Student: The target is a probable ketosteroid isomerase from Cyanophyceae, possibly one domain of it, and the binder is an antibody Fv. Residues are numbered sequentially along each chain.
Target: MILKKNMSIETTISEYYNSLAAMNPQGWLDSLAEDAAIYDPVGKPALNPEKDSEKLFTILTKFYSKFEIERESLFIVNHEAAVKWKMTVISKNGKEANAEGITTFKLNEAGKITEVKAYWDENQLKSQLM
Starting antibody: VH: QVQLQQSGAELVKPGASVKLSCKASGYTFTDYSMYWVKQRPGQGLEWIGEIDPEDGDTNFNEKFKSKATLTVDKSSSTAYMQLSSLTSEDSAVYYCTRDGHDEYWGQGTLVTVSA VL: DIQMTQSPASLSVSVGETVTITCRASENIFDAVAWYQQKQGKSPQLLVYAGFRRADGVPSRFSGSGSGTQYSLKINSLQSEDFGSYYCQHSIELPYTFGGGTKLEIK

Folding the sequences together gives this model.
Amino acid sequence: MILKKNMSIETTISEYYNSLAAMNPQGWLDSLAEDAAIYDPVGKPALNPEKDSEKLFTILTKFYSKFEIERESLFIVNHEAAVKWKMTVISKNGKEANAEGITTFKLNEAGKITEVKAYWDENQLKSQLM
Amino acid sequence: QVQLQQSGAELVKPGASVKLSCKASGYTFTDYSMYWVKQRPGQGLEWIGEIDPEDGDTNFNEKFKSKATLTVDKSSSTAYMQLSSLTSEDSAVYYCTRDGHDEYWGQGTLVTVSA
Amino acid sequence: DIQMTQSPASLSVSVGETVTITCRASENIFDAVAWYQQKQGKSPQLLVYAGFRRADGVPSRFSGSGSGTQYSLKINSLQSEDFGSYYCQHSIELPYTFGGGTKLEIK
């Protein structure tokens, strides 16, 4: 029980981000509850992990050669967390773009993510890649 | 400069087969997949399938899976599409196109199926 | 298969006007959409890919936008050389289907 708590919220959030950076759909899915809702960015319809993971990772691998997220701060309260991050992407045609944002997470008692809300300006990233 | 040079127009009879070619130049042939696209006169575009020139792996639109066979010859940097059991529905311009962010198209090959 | 419903099917406009052509995908295609221009008697040419990125050499009067299932190609200040047919295509999963096309005619 003590080791399970120490592998808790921080480990799950690390798995979520490391799997995205490694373009590893199974590792990403392993961090998520089956019924998780992912708002990335907030304002778009929620992604469903099981239905949409293959398409998400198709886009990542098809249009980007590098996808890197630096977690600057992590704050945990009960079964929720907030992460301040910076992101660097390199598109297949060699253009580099940077973004930053804040993402909130909710987790269940089993330590799986049930909700992701990412607060960032996707259009600002896209404008750098034009 | 990247070029995709396609073979000349074909006039063929129903039930026959035809083999179209697409010769690539100006880039490393094995670095990019080759797509094939159909356009009937006055109609839109239909994606037929793709081939990876490195290993010959193919993927097809199910509609064309029994109609088209895709191959490559690495030594001549040439992609081929064979169309079999031709009918009037196969009369069209056929394009090859290179997959990529700076996509290039061949000039098209007209196939006319006429009794 | 993912269906791409393109509208309008045809459009008559004057030089200098702004044109918007739309494609609706039958399911989310995650910006995996390309736009092509085909002039009479010529091969299609890529204008926009990844939903918003202009291909090299494409004038800035062409722009792509949209997300989810709804995507648009906008042509600002139409030029006489812009007439022809326009097609969207998705590339999120096989088969990579095209929209039905839009014929752009100059008044």
No antibody discussed here has been made or tested; the structures and the effects on binding are all computed predictions. The first mutant carries three light-chain swaps: A32I in CDR-L1, F52Y in CDR-L2 and Y96G in CDR-L3. In the start, F52 packs against target K126, L129 and M130, A32 grazes I59 and F63, and Y96 grazes K62. How does it fare?

Tutor: It ranks far worse, so the start remains the current lead. The model finds no reliable placement for the mutant, so there are no new contacts to compare. Isoleucine is much bulkier than alanine and may crowd I59 and F63, but the three swaps can't be separated.

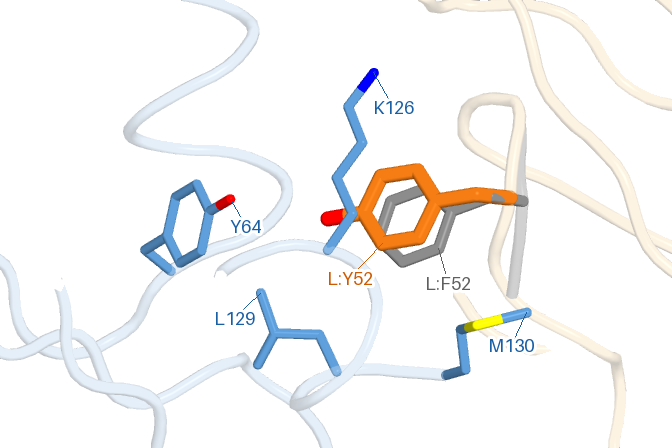
Light-chain F52Y with target residues Y64, K126, L129 and M130; the old side chain is gray, the new one orange and the target blue. Only one of the repeated predictions is pictured each time, with dashes for its possible hydrogen bonds; the description keeps to bonds found in a majority of the models.

Student: Next, on the start again, light-chain D31E, F52R and R53Y. D31 in CDR-L1 forms a salt bridge with target K126, though E122 puts a like charge nearby. F52 packs as before. R53, its CDR-L2 neighbor, hydrogen-bonds to N93 and to the backbone of L129, packs on L129, and sits near the like charge of K95.

Tutor: Predicted binding is greatly reduced, and the lead stays put. Again the pose is too uncertain to read contacts from. F52R would bring a positive charge toward K126, so repulsion is a plausible cause, with the other two swaps still under suspicion.

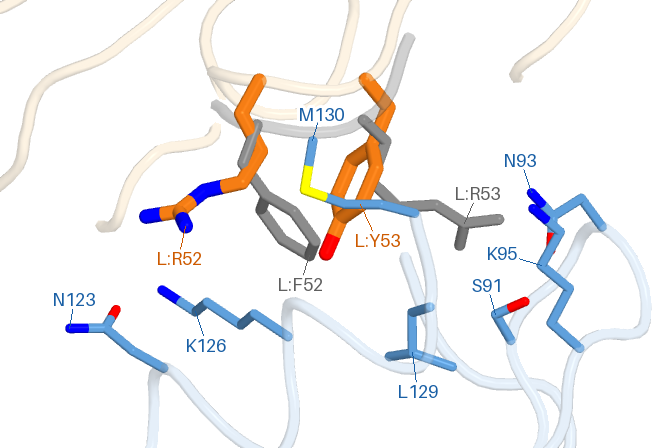
Light-chain F52R/R53Y with target residues S91, N93, K95, N123, K126, L129 and M130.

Student: What about light-chain N28D/R53H on the start? N28, in CDR-L1, only brushes target K55, and R53 has the contacts just described.

Tutor: This mutant ranks better and becomes the current lead. H53 keeps the packing on L129 but gives up both hydrogen bonds, while D28 still only brushes K55. Elsewhere, light-chain F30 stops packing on I59. Contacts are lost overall, so the gain may come from charge: arginine no longer faces K95, and a negative residue now sits by K55. The pair was tried together, so neither swap earns the credit alone.

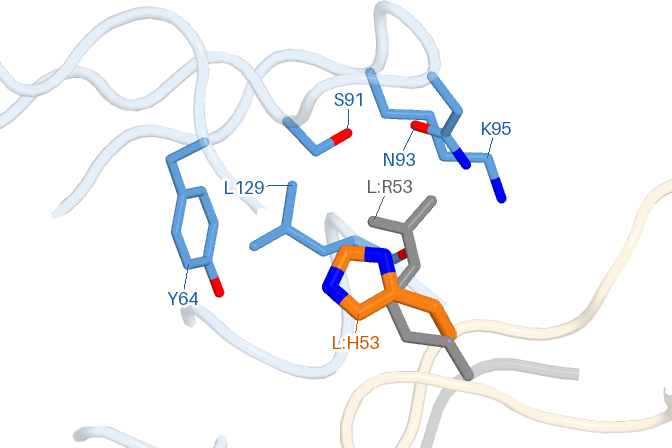
Light-chain R53H with target residues Y64, S91, N93, K95 and L129.

Student: Now light-chain F30L/Y96F on that lead. F30, in CDR-L1, packs on target L47, D52 and K55; Y96 still grazes K62.

Tutor: It ranks far lower, and the N28D/R53H design stays in front. No trustworthy pose emerges. Leucine is smaller than phenylalanine and has no aromatic ring, so it may cover that patch less well, though Y96F could also contribute.

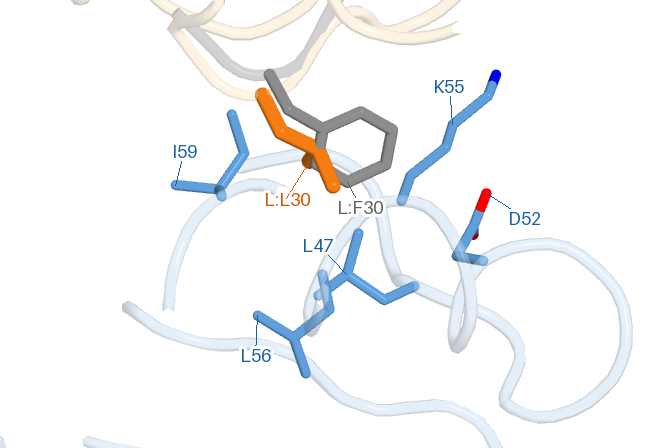
Light-chain F30L with target residues L47, D52, K55, L56 and I59.

Student: And two CDR-L3 swaps in the light chain, I92L/Y96W? I92 packs on target K55, T58 and I59, and Y96 touches K62 lightly.

Tutor: The mutant ranks worse, so the lead is unchanged. L92 still packs on K55 and I59 but loses T58, and W96 makes no lasting contact with the target. Leucine carries its branch in a different place from isoleucine, which may explain the poorer fit at 92; the share due to W96 is unknown.

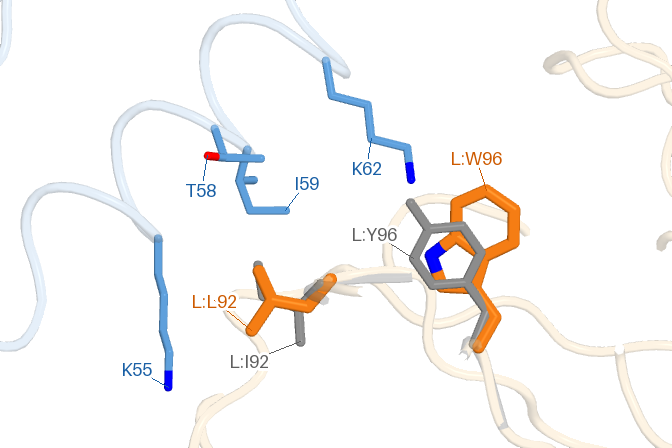
Light-chain I92L/Y96W with target residues K55, T58, I59 and K62.

Student: Suppose light-chain F30Y is paired with I92M. F30 covers L47, D52 and K55, while I92 covers K55, T58 and I59.

Tutor: Predicted binding drops sharply, and the current lead holds. The model can't place this mutant dependably. Tyrosine keeps the ring but adds a polar hydroxyl, which may sit badly in a partly greasy patch; I92M may be just as much to blame.

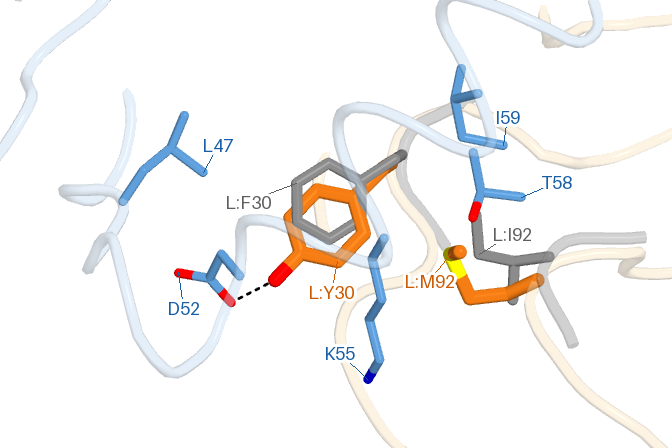
Light-chain F30Y/I92M with target residues L47, D52, K55, T58 and I59.

Student: The next mutant has light-chain E27A, H53Y and I92V. E27 in CDR-L1 has a salt bridge with target K55, H53 packs on L129, and I92 packs on K55, T58 and I59.

Tutor: Far worse again, with no change of lead. The new contacts can't be read because the pose is unreliable. Alanine has no charge, so E27A would remove the partner of K55. That is a likely cost, but not one this trio isolates.

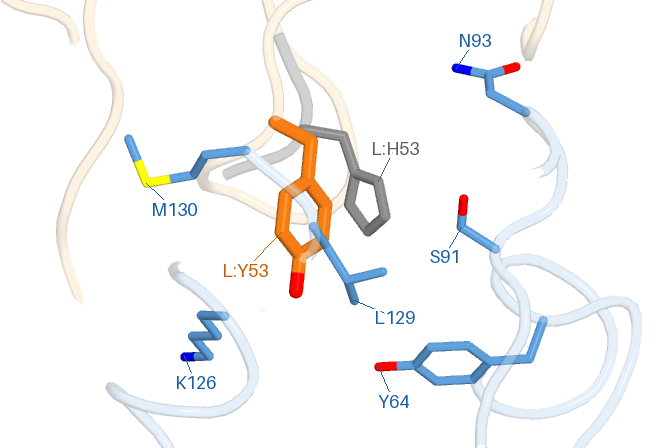
Light-chain H53Y with target residues Y64, S91, N93, K126, L129 and M130.

Student: How about light-chain D31T, A50G and Y96F? D31 has its salt bridge with target K126, A50 in CDR-L2 packs on F63, and Y96 brushes K62.

Tutor: This one ranks lower, and the lead survives. T31 merely brushes K126, G50 merely brushes F63, and F96 has no steady contact. F30 regains its packing on I59, which evidently doesn't compensate. Threonine is uncharged and can't replace the salt bridge, a probable part of the loss.

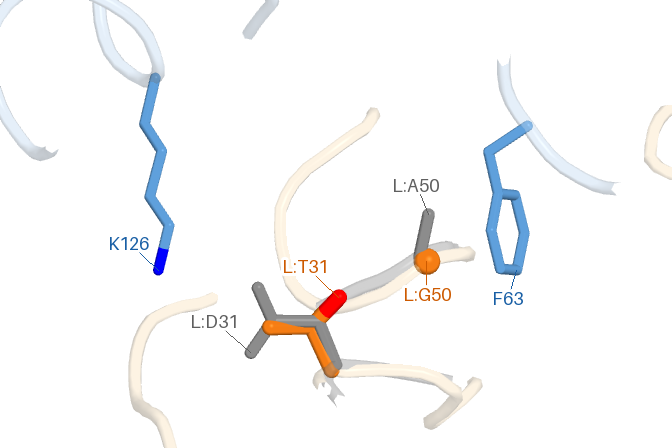
Light-chain D31T/A50G with target residues F63 and K126.

Student: Three CDR-L2 swaps in the light chain come next: A50S, F52G and H53Y. A50 packs on target F63, F52 on K126 and L129, and H53 on L129.

Tutor: It ranks far below the current lead, which stays. No pose is firm enough to show replacement contacts. Glycine has no side chain, so F52G would strip away the ring that packs on K126 and L129; that probably hurts, whatever the other two do.

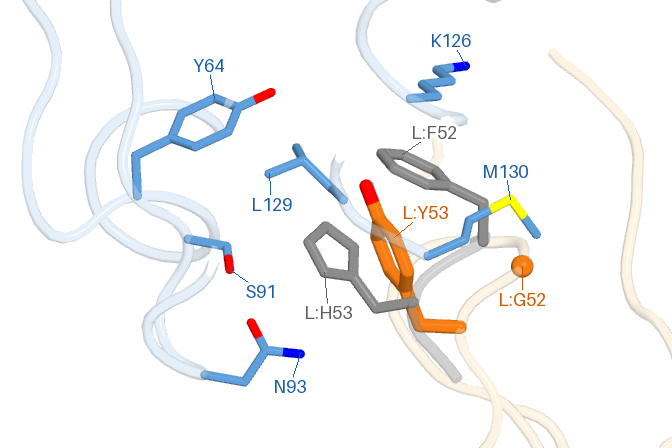
Light-chain F52G/H53Y with target residues Y64, S91, N93, K126, L129 and M130.

Student: Then light-chain D28N/F52Y, which puts asparagine back at 28. D28 grazes target K55, and F52 packs on K126 and L129.

Tutor: The mutant ranks worse, and the lead keeps D28 and F52. Yet its contacts look richer: Y52 keeps its packing and gains a hydrogen bond to Y64, N28 grazes L47 as well as K55, and F30 packs on I59. The contacts don't explain the drop. Losing the negative charge near K55 is one possibility.

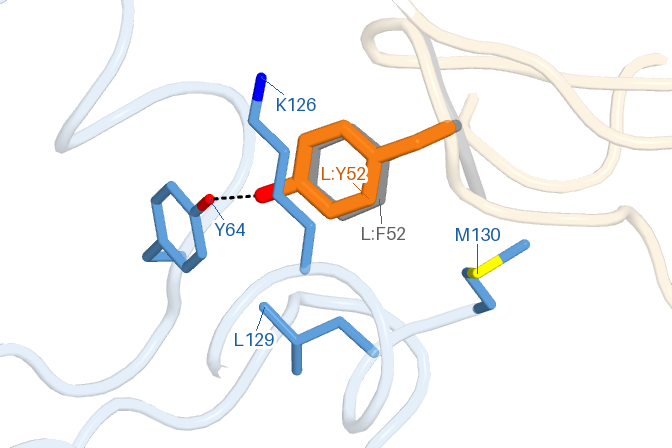
Light-chain F52Y with target residues Y64, K126, L129 and M130.

Student: Now the heavy chain joins in: heavy-chain H101Y, in CDR-H3, with light-chain H53M. H101 packs on target K92 and N93, and H53 on L129.

Tutor: Predicted binding is improved, and this mutant is the new lead. Y101 packs on N93 but no longer on K92. M53 trades L129 for Y64 and S91. Methionine's long, nonpolar side chain may suit the ring of Y64, although the heavy-chain swap could share the credit.

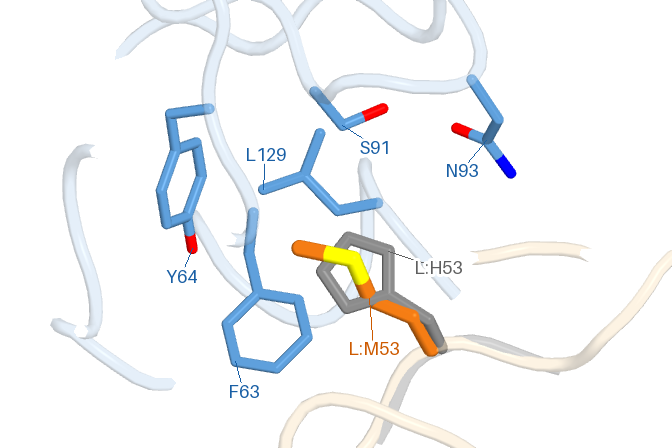
Light-chain H53M with target residues F63, Y64, S91, N93 and L129.

Student: On that lead, light-chain A50V/I92K. A50 packs on target F63, and I92 on K55, T58 and I59.

Tutor: It ranks far worse, and the lead is kept. The predicted pose is too unsure to give contacts. Lysine at 92 would place a positive charge near K55, so repulsion is a reasonable suspect, with the bulkier V50 as another.

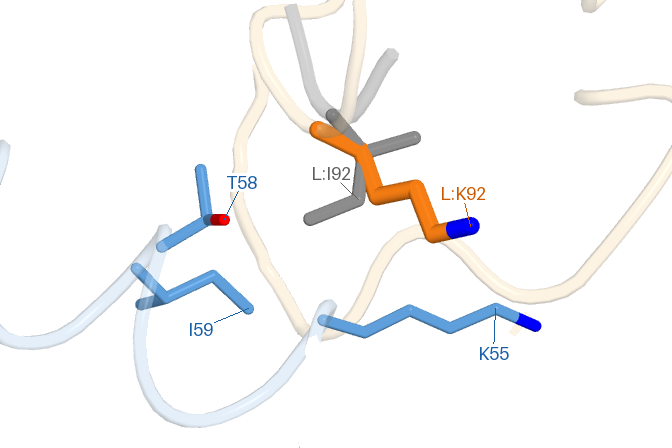
Light-chain I92K with target residues K55, T58 and I59.

Student: What if heavy-chain Y101H restores the histidine, alongside light-chain V33L and E93L? Y101 packs on target N93, V33 in CDR-L1 has no steady contact, and E93 in CDR-L3 skims K55.

Tutor: That mutant ranks better and takes over as the current lead. H101 packs on K92, L33 still has no steady contact, and L93 now packs on E54 and K55. F30 also gains L56, and M53 regains L129. The nonpolar leucine at 93 seems to cover the target more fully than glutamate did, but the three swaps arrive as a set.

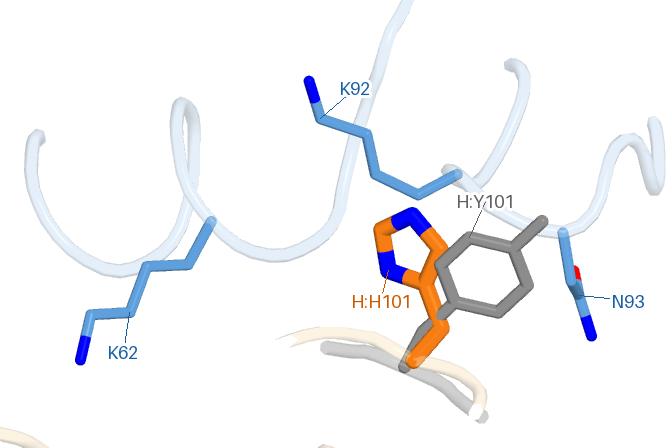
Heavy-chain Y101H with target residues K62, K92 and N93.

Student: Try heavy-chain H101F with light-chain L93G. H101 packs on target K92, and L93 on E54 and K55.

Tutor: Predicted binding is reduced, so H101 and L93 stay in the lead. Neither F101 nor G93 holds a steady contact, and F30 loses L56. Glycine has no side chain to pack with, which fits the loss at 93; how much F101 costs is unclear.

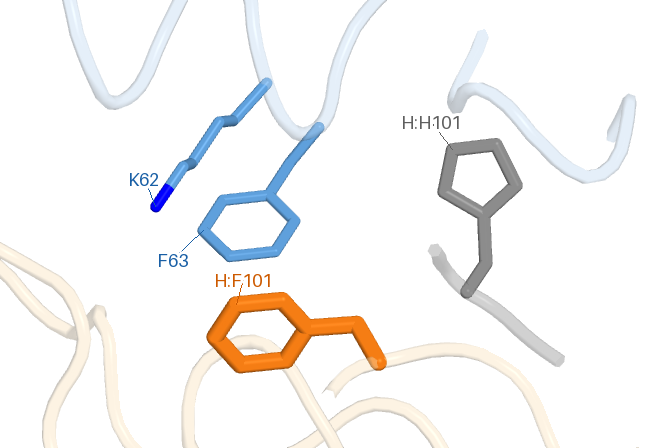
Heavy-chain H101F with target residues K62 and F63, the old binder laid onto the new pose.

Student: And a purely heavy-chain pair, D57E/H101Y? D57 in CDR-H2 has no steady contact with the target, while H101 packs on K92.

Tutor: Predicted binding is about the same, so the current lead isn't replaced. E57 still has no steady contact, and Y101 packs on K92 as H101 did. Both swaps are mild, one keeping the negative charge and the other an aromatic ring, which may be why little changes.

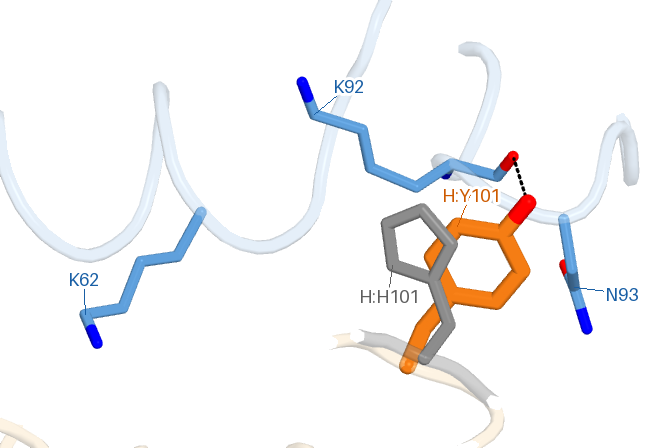
Heavy-chain H101Y with target residues K62, K92 and N93.

Student: So which design comes out on top?

Tutor: The one with light-chain N28D, V33L, R53M and E93L, and the original heavy chain. It ranks far better than the start.
Final antibody: VH: QVQLQQSGAELVKPGASVKLSCKASGYTFTDYSMYWVKQRPGQGLEWIGEIDPEDGDTNFNEKFKSKATLTVDKSSSTAYMQLSSLTSEDSAVYYCTRDGHDEYWGQGTLVTVSA VL: DIQMTQSPASLSVSVGETVTITCRASEDIFDALAWYQQKQGKSPQLLVYAGFMRADGVPSRFSGSGSGTQYSLKINSLQSEDFGSYYCQHSILLPYTFGGGTKLEIK

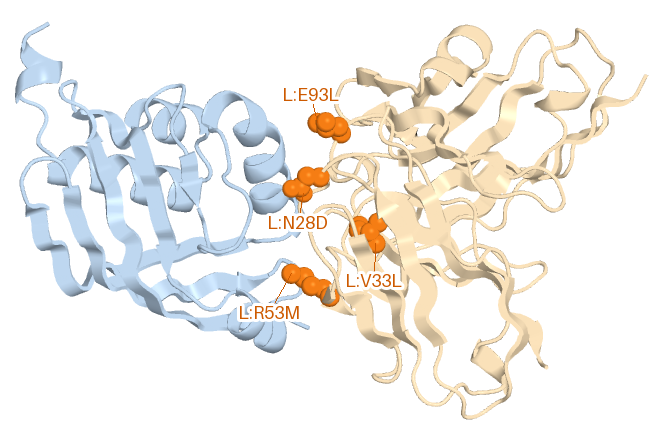
The whole final complex, target pale blue and binder pale orange, with the side chains that differ from the start as orange spheres.

Student: What does this target want from a binder?

Tutor: The predictions favor a light chain that does most of the work. Phenylalanine at 30 and 52 anchors it, the first on L47, D52, K55, L56 and I59, the second on K126, L129 and M130. Every replacement tried at either position ranks lower, though always beside other swaps. Isoleucine at 92, on K55, T58 and I59, follows the same pattern: leucine, methionine, valine and lysine all come in losing mutants.

The target's lysines favor negative partners: E27 for K55 and D31 for K126. D28 also sits by K55, and in the final pose its backbone hydrogen-bonds to that residue. Avoid adding positive charge here; both mutants that do so, with F52R or I92K, rank far worse.

At light-chain 53, histidine and then methionine appear in improved mutants, while tyrosine appears only in far worse ones. At 93, a nonpolar side chain such as leucine looks better than glutamate or glycine. Small A50 against F63 is best left alone, since glycine, serine and valine all come in losing sets, as does every change to Y96.

Heavy-chain 101 is more forgiving: histidine and tyrosine both serve, and phenylalanine is doubtful. Since no swap was tested alone, each of these lessons is a lead to check, not a settled rule.